The binder covers a surface of an ArsR family transcriptional regulator where helices meet short strands and a loop. The helices present hydrophobic side chains alongside an aspartate and a serine, while the loop offers backbone groups for hydrogen bonding.

Target sequence: MSDYLEKRVKPIRRAIILGFLERSKAYTSNADILMSVINGTPDGVTAYYSEVVEDLRWLEEKGYVVLNGLNTIVVEATPAGRRIARRENVDPGIARDTPEV

The starting design is a 94-residue minibinder that meets this surface mainly with its first two helices.

Starting sequence: NKKEKREFDLLQLKYALKNFFRRAKRQGGASEEELKEYVKFYANNYDVSDTFSALLYVIKNSKDKDEVKLAKKLYKLLKAYVKEEGFSEEEINQ

The two are predicted to dock like this:
Amino acid sequence: MSDYLEKRVKPIRRAIILGFLERSKAYTSNADILMSVINGTPDGVTAYYSEVVEDLRWLEEKGYVVLNGLNTIVVEATPAGRRIARRENVDPGIARDTPEV
Amino acid sequence: NKKEKREFDLLQLKYALKNFFRRAKRQGGASEEELKEYVKFYANNYDVSDTFSALLYVIKNSKDKDEVKLAKKLYKLLKAYVKEEGFSEEEINQ
Repeated sequence: MSDYLEKRVKPIRRAIILGFLERSKAYTSNADILMSVINGTPDGVTAYYSEVVEDLRWLEEKGYVVLNGLNTIVVEATPAGRRIARRENVDPGIARDTPEV
Repeated sequence: NKKEKREFDLLQLKYALKNFFRRAKRQGGASEEELKEYVKFYANNYDVSDTFSALLYVIKNSKDKDEVKLAKKLYKLLKAYVKEEGFSEEEINQ
């Protein structure tokens, strides 16, 4: 079960996050919107807010996003995160196949 | 398709507001500063008319009185923000 979370669920959520940011104005969104996108994506996995925050921190640690804001977490994709979203680079912690919006 | 993208964005805004209201309820409410931060983000990153529409939808249709109260507060703050920042009538009424 923990392997399923790490090898399937989290990589899919992270891919959805980066894919949505690539389609967003200034490659920017927030955690509430990203949670909505994850939970509304066909074949996507569901997530609680805290799990979205966990994925965002993982993405930040890897250099794929920048997180800002005091109370509302504002998320901006970096050039490296955008390359992942455009499939110009790969990361085993991020799924390559995700539903497009 | 621009129409389909706008419809998708509006739907995501409605659900994002629901996520925010749930989080605010768990935390015992939301500060004035947090609410202003929230409306500023949406005014600058989304079509402001879509944000107004999403808030009005909650005000009109939500059965949760705390949600309605919070949505009314956000609506008032967004209205003040767009006036203060000089958004055009076209931007507001799209």

All structures and binding outcomes described here are computed predictions, not measurements. Every mutation is in the binder, and each mutant is compared with the parent sequence, the best design up to that point.

## Mutant 1: position 16

Alanine 16 to glycine removes a first-helix methyl group that rests against target Asp32 and Ile33. The mutant scores above the starting design and becomes the parent sequence. Gly16 only grazes the target, while binder Arg23 gains a hydrogen bond to the backbone of target Asn71. Losing the methyl may let the helix settle more comfortably.

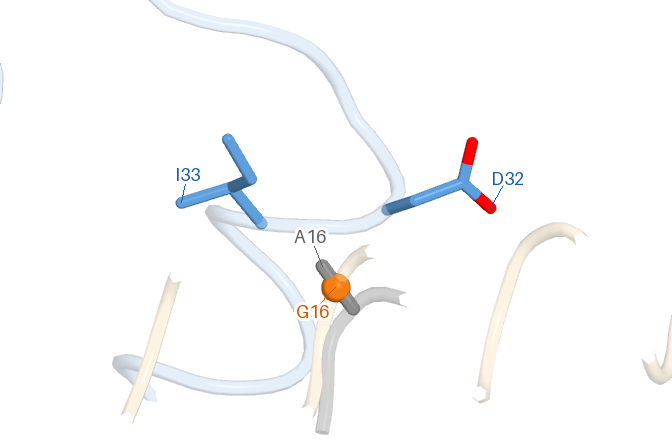
Alanine 16 to glycine beside target Asp32 and Ile33, with the old side chain gray, the new residue orange and target residues blue. Each close-up shows one of several predicted models, with close polar atoms joined by dashes; the text goes by what most predictions agree on, which may be fewer bonds.

## Mutant 2: position 38

Tyrosine 38 to histidine changes a second-helix ring that lies against target Thr72. Predicted binding is about the same, so the parent sequence stays. His38 keeps the contact and adds a hydrogen bond to Thr72, which may merely repay the cost of removing water from both partners.

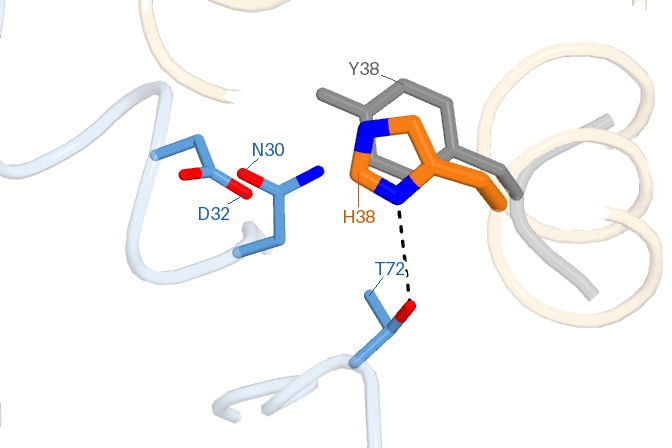
Tyrosine 38 to histidine, with target Asn30, Asp32 and Thr72.

## Mutant 3: position 38

Tyrosine 38 to phenylalanine takes the hydroxyl off the same ring beside target Thr72. This is expected to help and is carried forward. Phe38 hardly reaches Thr72, but binder Phe8 and Gln12 now meet target Phe20. The benefit may come from a small shift across the interface.

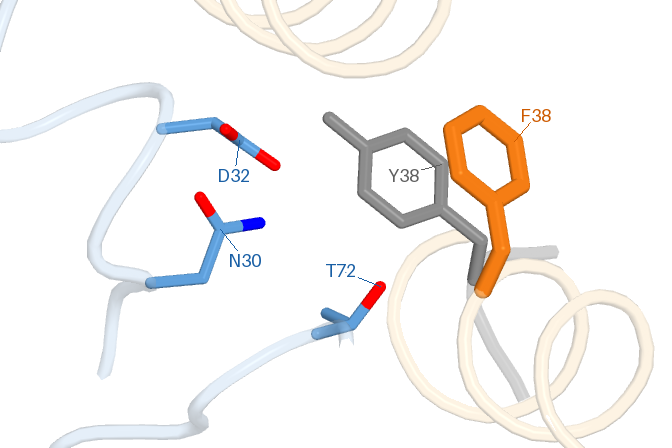
Tyrosine 38 to phenylalanine, with target Asn30, Asp32 and Thr72.

## Mutant 4: positions 16, 19 and 45

This mutant combines glycine 16 to alanine, asparagine 19 to glycine and asparagine 45 to glutamine. Gly16 and Asn45 only brush the target, whereas Asn19 touches target Met35 and hydrogen-bonds to Ser36 and the Asp32 backbone. Predicted binding is far weaker, and the combination is dropped. The binder cannot be placed reliably, and this result alone cannot assign blame to any one mutation.

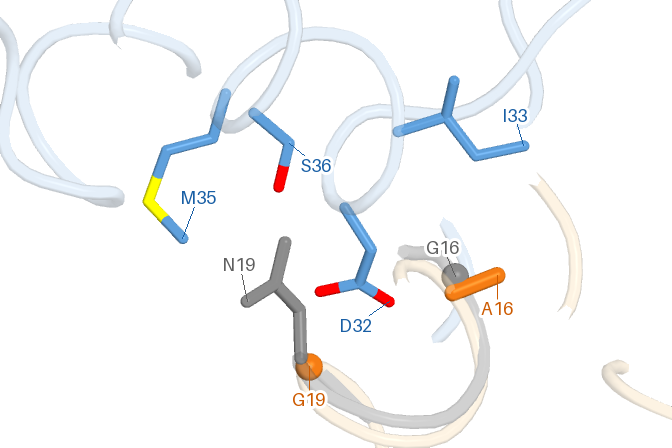
Asparagine 19 to glycine and glycine 16 to alanine, overlaid on the parent's pose beside target Asp32, Ile33, Met35 and Ser36.

## Mutant 5: position 26

Arginine 26 to glutamate reverses the charge of a first-helix residue with no lasting target contact. The mutant is predicted to bind more tightly and becomes the parent sequence. Glu26 has no steady partner here either, so the contacts do not explain the gain.

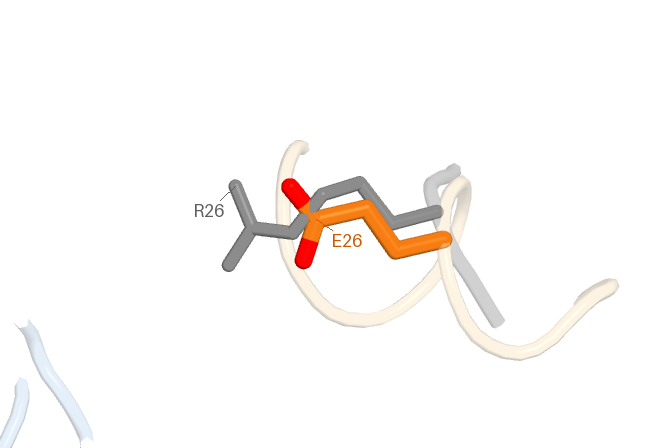
Arginine 26 to glutamate, with no target residue near enough to draw.

## Mutant 6: position 20

Phenylalanine 20 to isoleucine replaces a first-helix ring that skims target Asp32, Asn71 and Thr72. It scores far below the parent sequence, and Phe20 stays. No dependable binding arrangement emerges. The ring may brace the binder's helices in a way that a beta-branched side chain cannot.

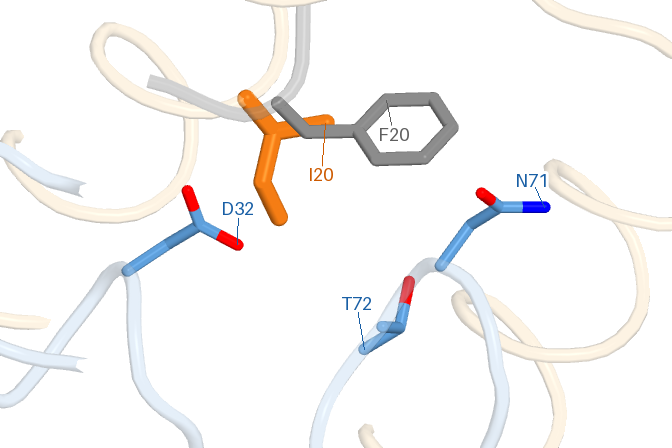
Phenylalanine 20 to isoleucine, near target Asp32, Asn71 and Thr72.

## Mutant 7: position 19

Asparagine 19 to serine shortens the first-helix side chain that meets target Asp32, Met35 and Ser36. The mutation is predicted to impair binding severely and is discarded. Ser19 still hydrogen-bonds to Asp32 and Ser36 but loses Met35. Its short polar group may hold the helix in a less favorable position.

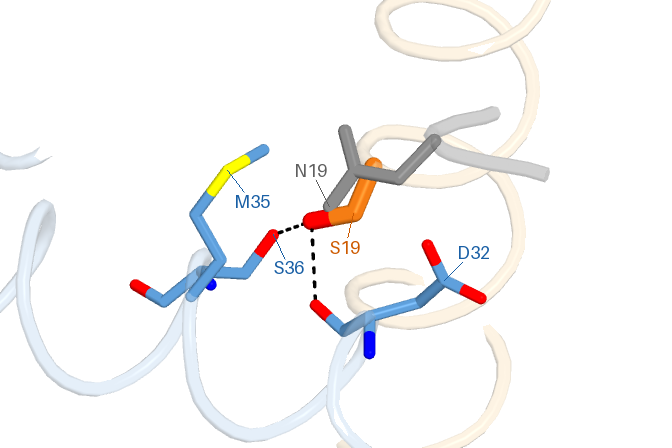
Asparagine 19 to serine, with target Asp32, Met35 and Ser36.

## Mutant 8: positions 17, 22 and 34

Leucine 17 to valine, arginine 22 to glutamine and glutamate 34 to alanine come together. Of the old residues, only second-helix Glu34 steadily touches the target, at Asn71. Predicted binding is stronger, and all three are kept. Ala34 retains that contact, and binder Phe41 gains one with target Thr72, but the mutations' contributions cannot be separated.

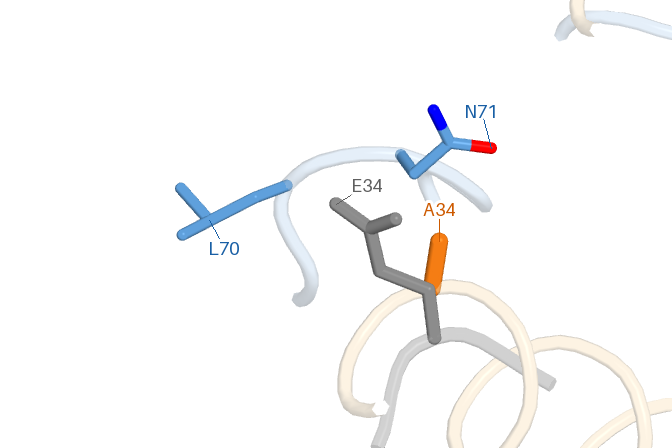
Glutamate 34 to alanine, beside target Leu70 and Asn71.

## Mutant 9: position 41

Phenylalanine 41 to serine removes a second-helix ring lying across target Ser29, Asn30, Ile33, Thr72 and Val74. The mutant scores about level with the parent sequence, which is retained. Ser41 only brushes Thr72 and Val74. New contacts elsewhere, including a salt bridge from binder Asp9 to target Arg23, may compensate.

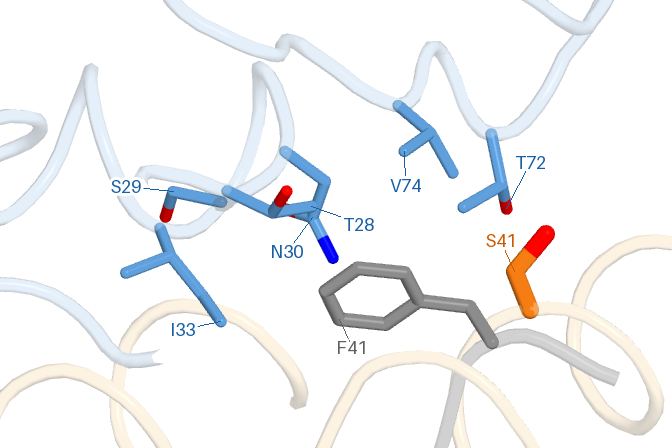
Phenylalanine 41 to serine, with target Ser29, Asn30, Ile33, Thr72 and Val74.

## Mutant 10: position 16

Glycine 16 to alanine restores the methyl where glycine lightly touches target Asp32 and Ile33. This is expected to hurt, so Gly16 remains. Ala16 presses against both residues, while binder Gln12 loses target Phe20 and Ile33. Together with mutant 1, this suggests that the methyl acts as a wedge.

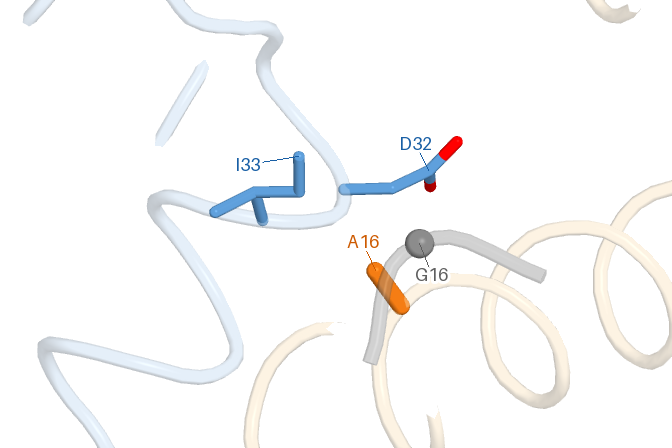
Glycine 16 to alanine, beside target Asp32 and Ile33.

## Mutant 11: position 37

Glutamate 37 to aspartate shortens a second-helix side chain that touches target Gly69 and hydrogen-bonds to the backbone of Leu70, Asn71 and Thr72. The mutant is predicted to bind much more weakly and is set aside. Asp37 keeps the charge but loses those bonds, probably because its carboxylate falls short of the loop.

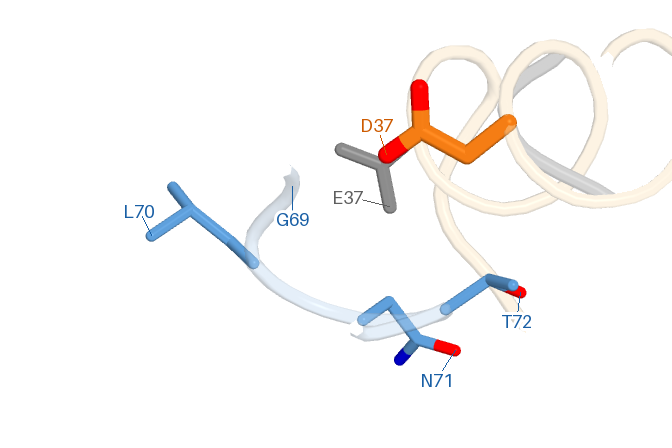
Glutamate 37 to aspartate, with target Gly69, Leu70, Asn71 and Thr72.

## Mutant 12: position 8

Phenylalanine 8 to methionine replaces a first-helix ring resting on target Phe20 and Arg23. Predicted binding is essentially unchanged, and the parent sequence stands. Met8 makes no steady target contact, which suggests that this edge of the interface contributes little.

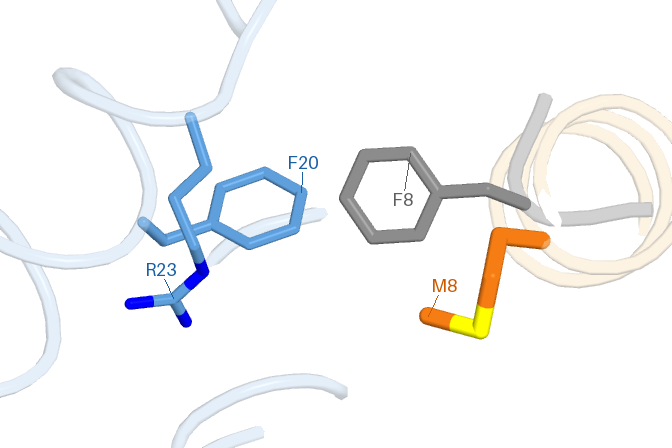
Phenylalanine 8 to methionine, near target Phe20 and Arg23.

## Mutant 13: position 38

Phenylalanine 38 to methionine swaps the ring grazing target Thr72 for a flexible chain. It scores below the parent sequence and is not kept. Met38 makes the same faint contact, so the difference may lie in how a rigid ring supports neighboring side chains.

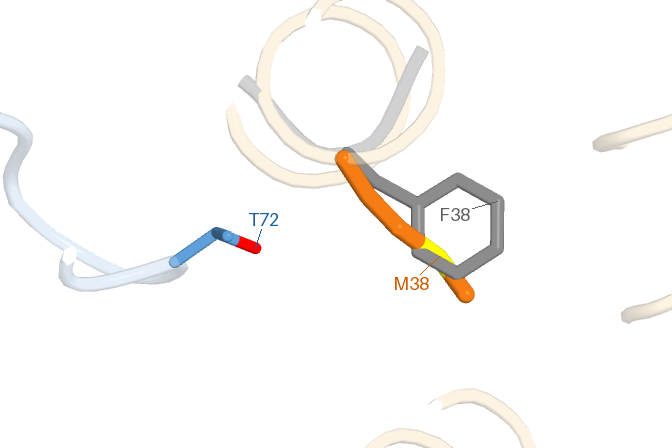
Phenylalanine 38 to methionine, beside target Thr72.

## Mutant 14: position 41

Phenylalanine 41 to leucine puts a smaller hydrophobic group where the ring covers target Ser29, Asn30, Ile33, Thr72 and Val74. The mutation is expected to make little difference, and Phe41 stays. Leu41 keeps only Thr72 and Val74, again suggesting that the ring's broad contact is dispensable.

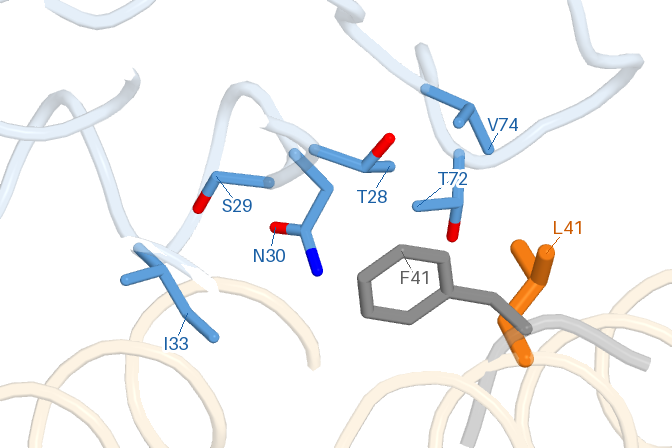
Phenylalanine 41 to leucine, with target Ser29, Asn30, Ile33, Thr72 and Val74.

## Mutant 15: position 42

Tyrosine 42 to glutamate replaces a second-helix residue that hydrogen-bonds to target Asn30. Predicted binding is much weaker, so Tyr42 is retained. The binder's placement becomes uncertain. Losing the ring and its hydroxyl could be responsible, as could bringing a negative charge toward target Asp32.

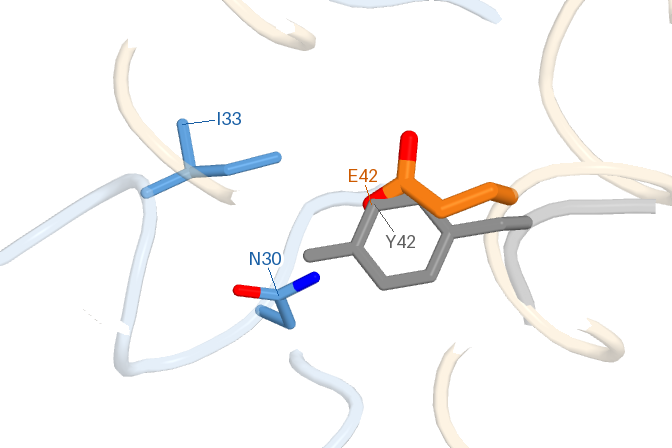
Tyrosine 42 to glutamate, near target Asn30 and Ile33.

## Mutant 16: position 19

Asparagine 19 to glycine, this time alone, removes the side chain contacting target Asp32, Met35 and Ser36. It is predicted to improve binding and is kept. Gly19 hydrogen-bonds to Ser36 through its backbone, and binder Tyr15 gains contacts with target Ile33 and Val37. Having no side chain may permit a close fit that serine cannot. By inference, the loss in mutant 4 reflects its other mutations, their combination or its different parent.

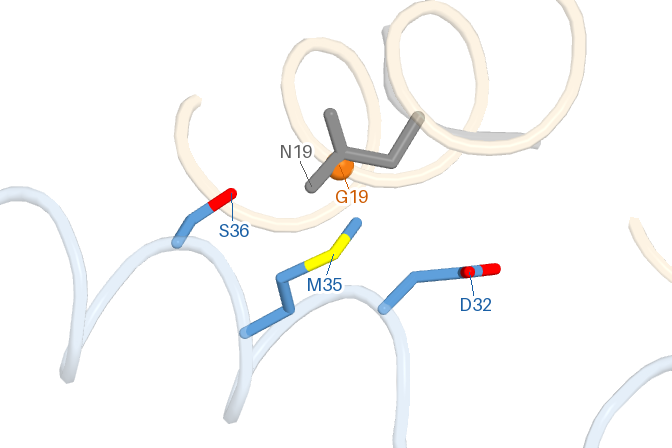
Asparagine 19 to glycine, with target Asp32, Met35 and Ser36.

## The final design

Mutant 16 is the best design overall and scores far above the start, with a confidently predicted interface. It carries Gly16, Val17, Gly19, Gln22, Glu26, Ala34 and Phe38.

Final sequence: NKKEKREFDLLQLKYGVKGFFQRAKEQGGASEEALKEFVKFYANNYDVSDTFSALLYVIKNSKDKDEVKLAKKLYKLLKAYVKEEGFSEEEINQ

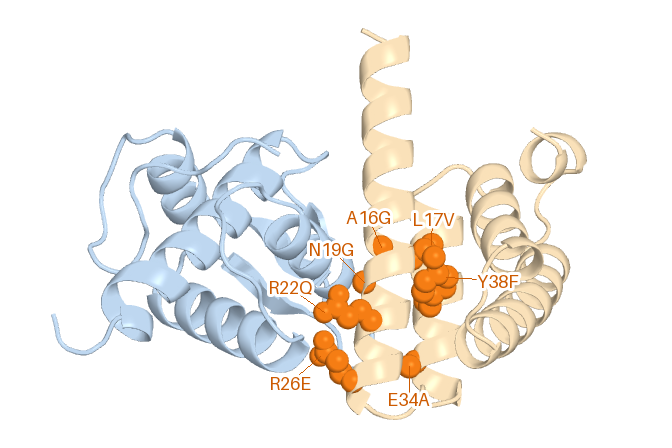
The final complex, with the target pale blue, the binder pale orange and side chains that differ from the start as orange spheres.

## What this target wants

On the binder's first helix, the predictions favor glycine at positions 16 and 19, facing the target helix that bears Asp32, Ile33 and Ser36. Around them, binder Tyr15 covers target Ile33 and Val37, and binder Arg23 forms a salt bridge with target Asp32, although neither is tested by mutation. Phenylalanine is preferred at binder position 20, and glutamate at 26, which in the final complex reaches target Tyr48 and the Tyr49 backbone.

On the second helix, they favor the reach of glutamate at 37 for bonding to the target loop, phenylalanine at 38, and tyrosine at 42 facing target Asn30. Binder positions 8 and 41 tolerate the replacements tried, so extensive contact is an unreliable guide to importance. The predictions argue against alanine at 16, serine at 19, isoleucine at 20, aspartate at 37, methionine at 38 and glutamate at 42.